The target is a DNA-binding protein from Mucilaginibacter.

Target sequence: MENLLSAHQLRTIVRQAAELGAIIALIRTGKLPPYLKKREAYRRYGRRYIEQLLASGELSIRSDGNNSAAWRIDRIEIEAIVRGLEIWRQL

Starting minibinder: ESRRRERLQAFIRFLIKVFEAMLVKYFERTDPDPDDDDEEELIRELVSLYGPELEEAFLEDWRIIEELL

Structure prediction before any mutation:
């Protein structure tokens, strides 16, 4: 309890929740695409990092019914992972 | 400990939804058009303008919030 909820840690959590909320708001108002294509995700976050998250099961991929590896990454999911906000899995 | 973690996660999810709802209204009014991929800069600017007030509001009440967790 004490080590997880210092005033500094709470400020960090609030700021990161605000950033994620803003991303979601931009998606809901149509200002950001809700998914990233594979190449965009690799460019933005790094190929190794994305592949590690996929291998560990922390990041899921989404297929649009096309079977030829045309997969997408959920923008909210990866942005929550980067910020250490584990709760995205329960949204 | 496990229950406390779950309550903290629920609180964080609630915070995210509160910020989302506020910013949906703000974005509907201002109609921002982030050019190409400048959304990170827009988000940082909004958080830097409005975040300190929100952070201080939560810090004033964090004892109460922590007791609820």
């Amino acid at each position: 309890m004490e080590n997880l909820l210092s005033a500094h840690q709470l400020r960090t959590i609030v700021r990161q929740a605000a950033e994620l909320g803003a991303i979601i708001a931009l998606i809901r108002t149509g200002k950001l695409p809700p998914y990233l294509k594979k190449r965009e995700a690799y460019r933005r976050y790094g190929r190794r990092y994305i592949e590690q998250l996929l291998a560990s099961g922390e990041l899921s991929i989404r297929s649009d019914g096309n079977n030829s590896a045309a997969w997408r990454i959920d923008r909210i999911e990866i942005e929550a992972i980067v910020r250490g906000l584990e709760i995205w899995r329960q949204l | 400990e496990s229950r406390r973690r779950e309550r903290l996660q629920a609180f964080i999810r609630f915070l995210i939804k509160v910020f989302e709802a506020m910013l949906v209204k703000y974005f509907e009014r201002t109609d921002p058009d982030p050019d190409d991929d400048d959304e990170e800069e827009l988000i940082r600017e909004l958080v830097s303008l409005y975040g300190p007030e929100l952070e201080e509001a939560f810090l004033e009440d964090w004892r109460i919030i922590e007791e609820l967790l």

All structures and binding outcomes here are computed predictions, not measurements.

The first variant, L8I, R44K and G51M, is expected to enhance affinity and becomes the running best. Where binder Gly51 had no lasting contact, Met51 lies against target Arg11, Val14 and Arg15. Ile8 trades target Leu5 for Leu91, and Lys44 only grazes target Glu19. The added methionine packing is the likeliest benefit, though it is not isolated.

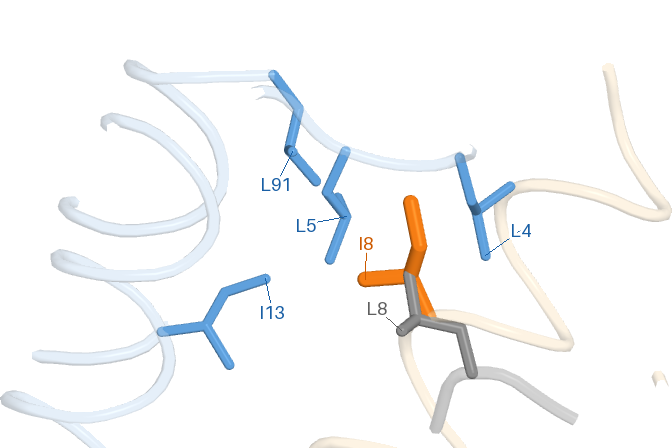
L8I near target Leu5, Ile13 and Leu91, with the old side chain gray, the new one orange and target residues blue. The close-ups each come from a single predicted structure, whose polar contacts are dashed; the discussion ignores those that don't recur across predictions.

With L15A, I16F, F27L and M51S, predicted binding is greatly reduced. The binder cannot be placed reliably, so its new contacts are unknown. Leu15 and Met51 both covered target Val14, and shrinking them together may strip that hydrophobic patch.

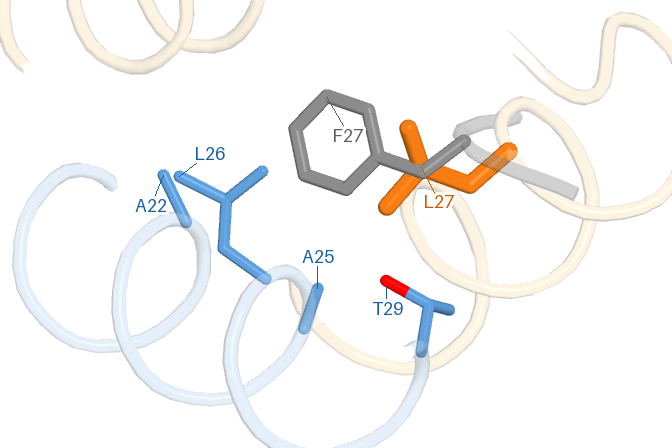
F27L beside target Ala25, Leu26 and Thr29.

F19I, F27I and R63T leave predicted binding about unchanged, and are not kept. Ile19 holds target Ala18 but swaps Val14 and Ala17 for Gly21. Ile27 retains target Ala25 and Leu26 and adds Thr29 and Lys31, while position 63 stays off the interface. Neither aromatic ring appears essential.

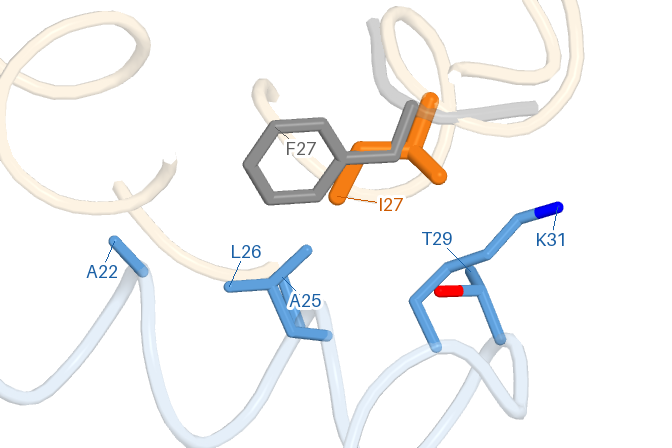
F27I with target Ala25, Leu26, Thr29 and Lys31.

F19K, E20K, F27I and K44R are predicted to diminish binding sharply. Binder Glu20 formed a salt bridge with target Arg28; Lys20 puts a like charge there instead. Lys19 gives up the nonpolar contacts with target Val14, Ala17 and Ala18. Since F27I was tolerated before, the two lysines are the probable cause.

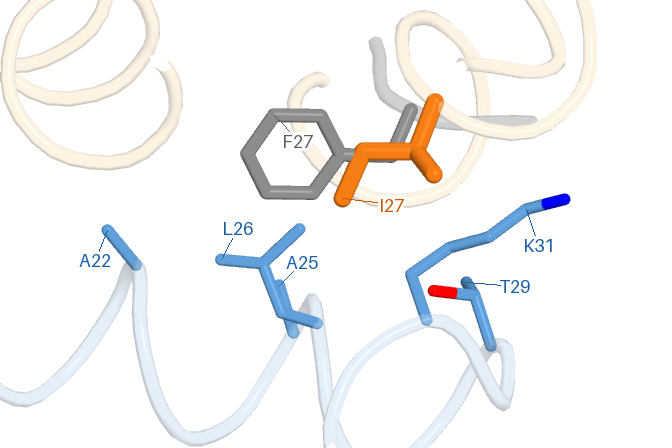
F27I among target Ala22, Ala25, Leu26, Thr29 and Lys31.

For F19A, E39V, E55L and R63E, predicted binding is much the same, and the running best stands. Ala19 touches only target Ala18. Val39 loses salt bridges to target Arg44 and Arg75, and Leu55 exchanges one with target Arg11 for contact with Val14. A new bridge from binder Glu40 to target Arg44 may partly compensate.

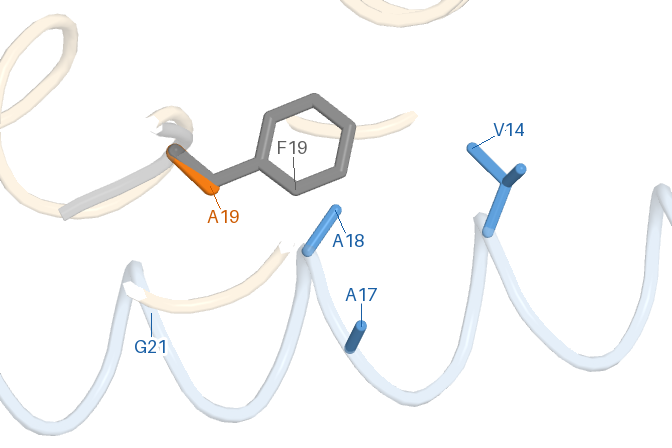
F19A facing target Val14, Ala17, Ala18 and Gly21.

The variant with R4W, L23H and D31Y is predicted to bind worse. Trp4 gains a hydrogen bond to the backbone of target Asn3 and rests on Leu91, but Tyr31 loses the salt bridge to target Lys31. That loss, or the more polar His23 against target Ala22, may outweigh the gain.

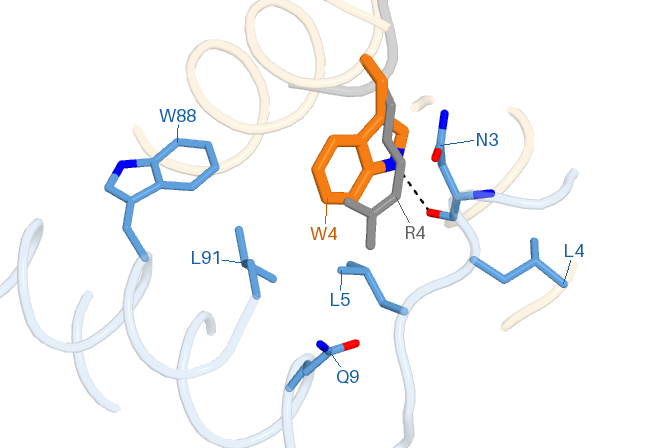
R4W near target Asn3, Leu4, Leu5 and Leu91.

Under F19G, E55L and L59A, the modelled interface deteriorates severely. No dependable bound structure emerges. Glycine may destabilize the binder's first helix, and Ala59 is probably too short to reach target Leu10 as Leu59 did. E55L, tolerated earlier, is less suspect.

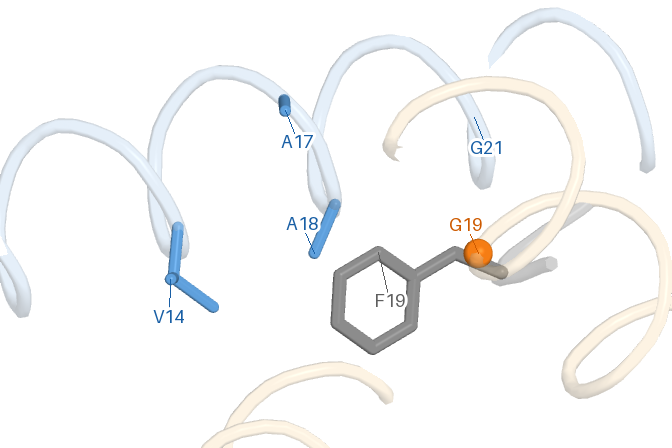
F19G opposite target Val14, Ala17 and Ala18.

F19I, D31K, E39R and I43V are expected to reduce affinity greatly. Val43 keeps the target partners of Ile43: Glu19, Ala22, Ile23 and Leu26. The two charge reversals, however, remove their positions' salt bridges to target Lys31, Arg44 and Arg75. Adding positive charge to this basic region plausibly costs more than merely removing an acid.

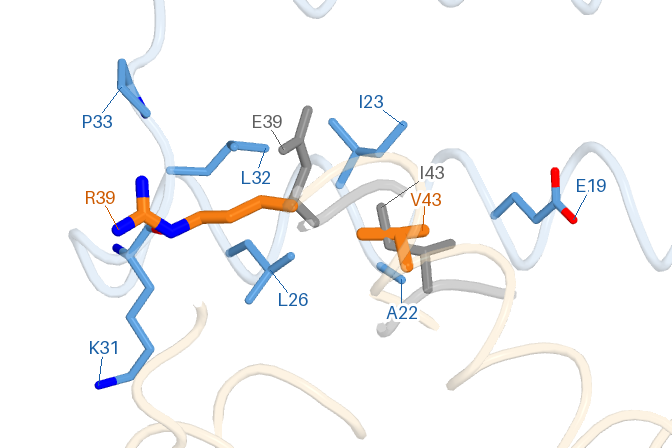
I43V and E39R with target Ile23, Leu26, Lys31 and Leu32.

Predicted binding is much reduced by L23I, I43W, M51W and L59I. Both tryptophans keep their predecessors' contacts, and Trp43 adds target Leu32. Elsewhere, binder Val24 loses target Arg28 and Thr29, and binder Phe27 loses target Ala25. Bulky rings on the second helix may disturb how the first one sits.

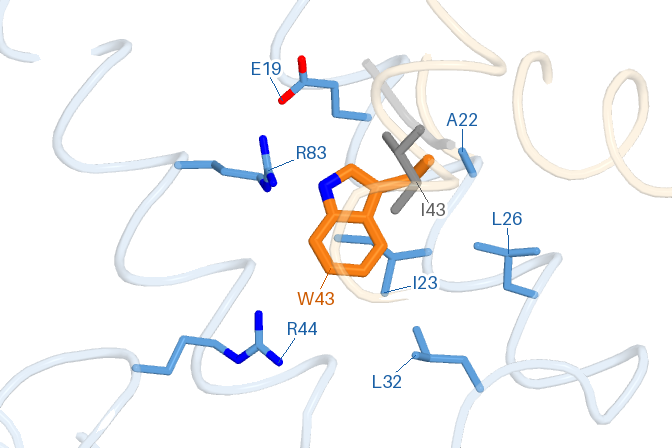
I43W against target Glu19, Ala22, Ile23, Leu26 and Leu32.

Combining F19A, L59A and I65V is predicted to diminish binding heavily. Ala59 no longer reaches target Leu10, and binder Phe11 loses target Leu10 and Ile13. F19A was tolerated earlier and position 65 makes no lasting contact, so suspicion falls on L59A and the uncovering of target Leu10.

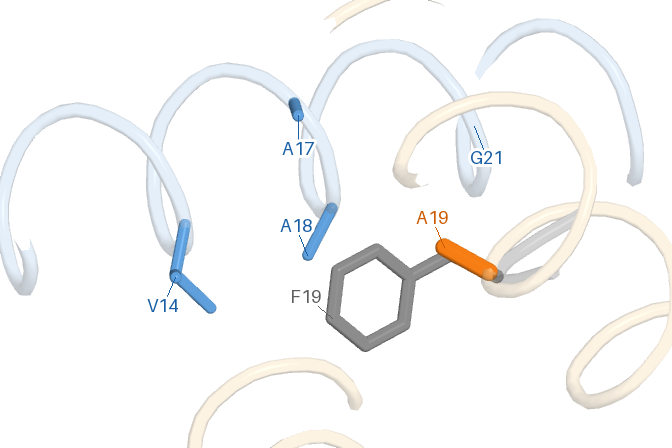
F19A near target Val14, Ala17 and Ala18.

The variant carrying F27S, P34D, F58Y and E66H is predicted to bind far worse. Ser27 gains a hydrogen bond to target Thr29, but Tyr58 leaves target Val14, His66 loses a hydrogen bond to the backbone of target Leu4, and binder Asp31 no longer pairs with target Lys31. No single mutation can be blamed.

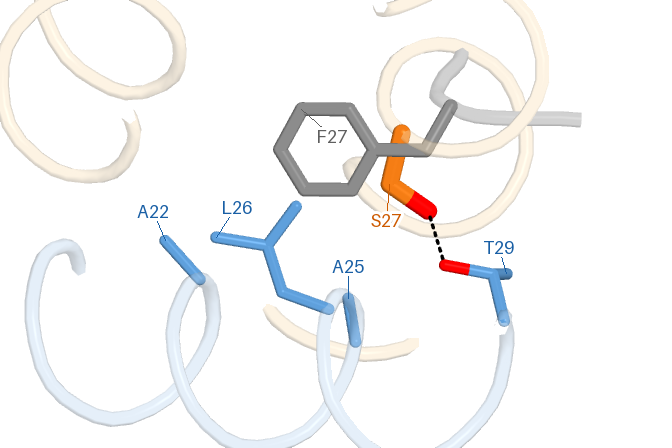
F27S beside target Ala25, Leu26 and Thr29.

With E28S, V47Y and W62I, the modelled interface deteriorates drastically, leaving no trustworthy placement. Binder Val47 sat against target Ala18 and Glu19, where tyrosine may not fit. Ile62 may also lack the reach of Trp62 toward target Leu4 and Leu5.

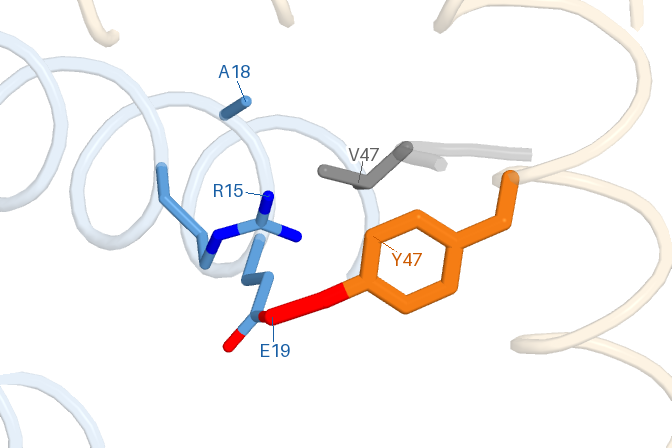
V47Y with target Arg15, Ala18 and Glu19.

R4Y, I8V, L15R and M51N are expected to reduce affinity steeply. The bound arrangement is too uncertain to read. Leu15 and Met51 offered nonpolar surface to target Val14, for which a charged arginine and a polar asparagine are probably poor substitutes.

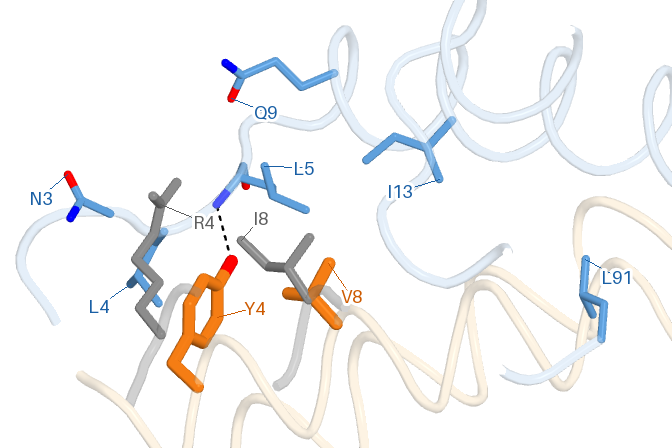
R4Y and I8V near target Asn3, Leu5 and Leu91.

After F19M, E28K and E39D, predicted binding is strongly reduced, and the binder has no reliable position. The shorter Asp39 might miss target Arg44 and Arg75, yet valine was tolerated there, and Glu28 only brushed target Thr29. The contacts do not explain this result.

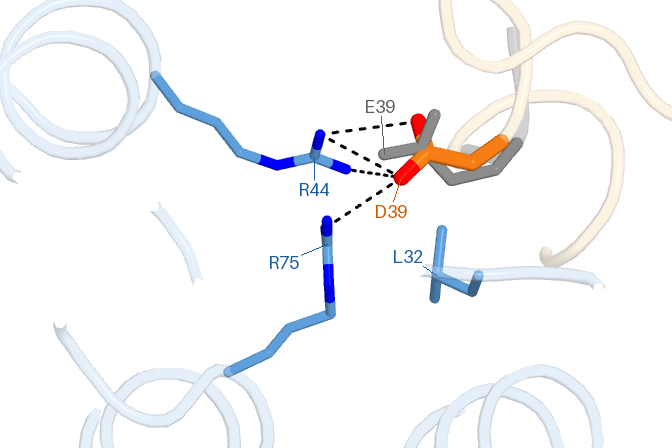
E39D with target Leu32, Arg44 and Arg75.

I16V, F19A, E39A and E66S are predicted to boost binding, and all four join the running best. The smaller side chains still reach the target: Val16 meets Ala17 and Leu20, Ala19 meets Ala18, and Ser66 hydrogen-bonds to the backbone of Leu5 rather than Leu4. Ala39 loses its salt bridges, but binder Asp36 and Glu40 now pair with target Arg75 and Arg44, respectively. The combined trimming may allow a closer fit.

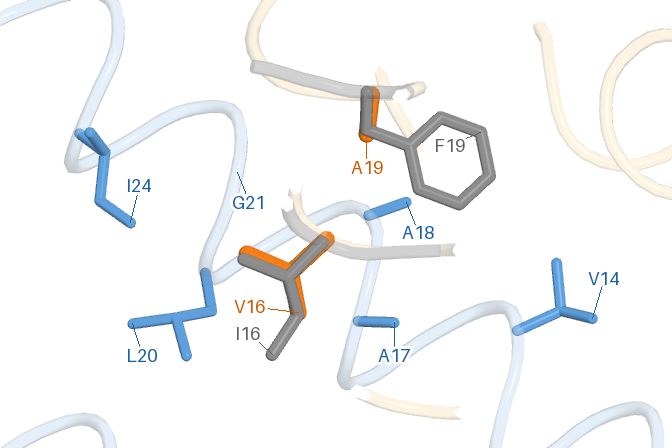
I16V and F19A facing target Ala17, Ala18, Leu20 and Gly21.

On adding E55L, F58A and I65V, predicted binding is improved, and these mutations are kept. Leu55 replaces a salt bridge to target Arg11 with packing against Leu10, Arg11 and Val14, and binder Leu59 regains target Leu10. Phe58 had no lasting contact in the running best, Ala58 only skims the target, and Val65 stays clear. Better hydrophobic coverage probably helps, although E55L brought no net gain in earlier combinations.

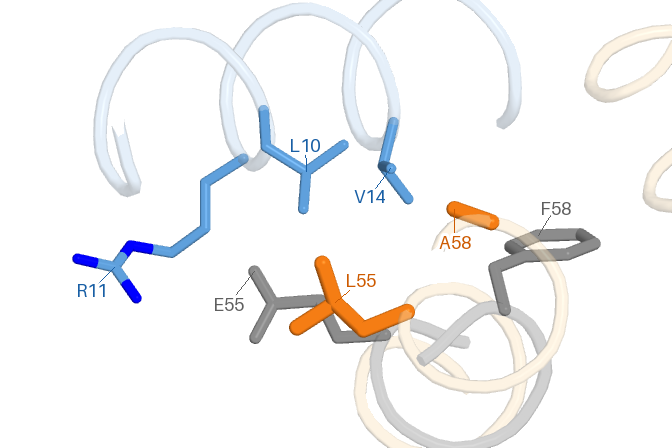
E55L and F58A with target Leu10, Arg11 and Val14.

This last variant is the best overall and is predicted to bind far better than the start. It carries L8I, I16V, F19A, E39A, R44K, G51M, E55L, F58A, I65V and E66S.

Final sequence: ESRRRERIQAFIRFLVKVAEAMLVKYFERTDPDPDDDDAEELIKELVSLYMPELLEAALEDWRIVSELL

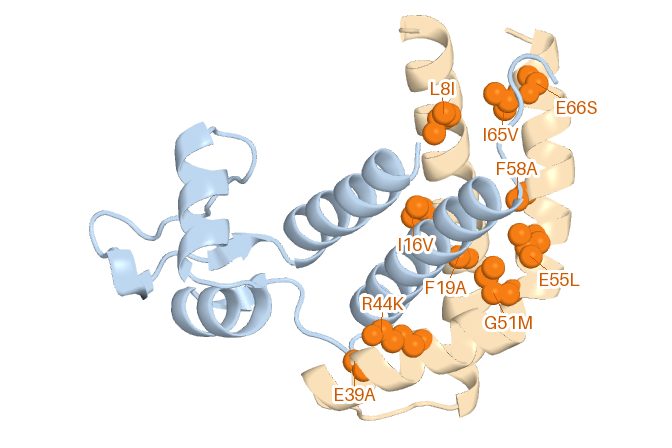
The final complex, with the target pale blue, the binder pale orange and side chains that differ from the start as orange spheres.

The predictions favor two binder helices that lay nonpolar side chains along the target helix from Leu10 to Thr29. Because mutations came in groups, individual preferences are inferred. Binder Phe11, Leu15, Met51, Leu55 and Leu59 cover the patch around target Leu10 and Val14. Binder Val16, Leu23, Val24, Phe27, Ile43 and Val47 cover the alanine-rich stretch beyond it, where alanine suffices at binder position 19.

Acidic side chains are favored beside the target's basic residues: binder Glu20, Asp31, Asp36 and Glu40 pair with target Arg28, Lys31, Arg75 and Arg44, respectively, while positions 39 and 55 can do without a charge. The predictions disfavor combinations with positive charge at binder positions 20, 31 or 39, large aromatics at 43, 47 or 51, small or polar residues at 15 and 51, alanine at 59, or glycine or lysine at 19.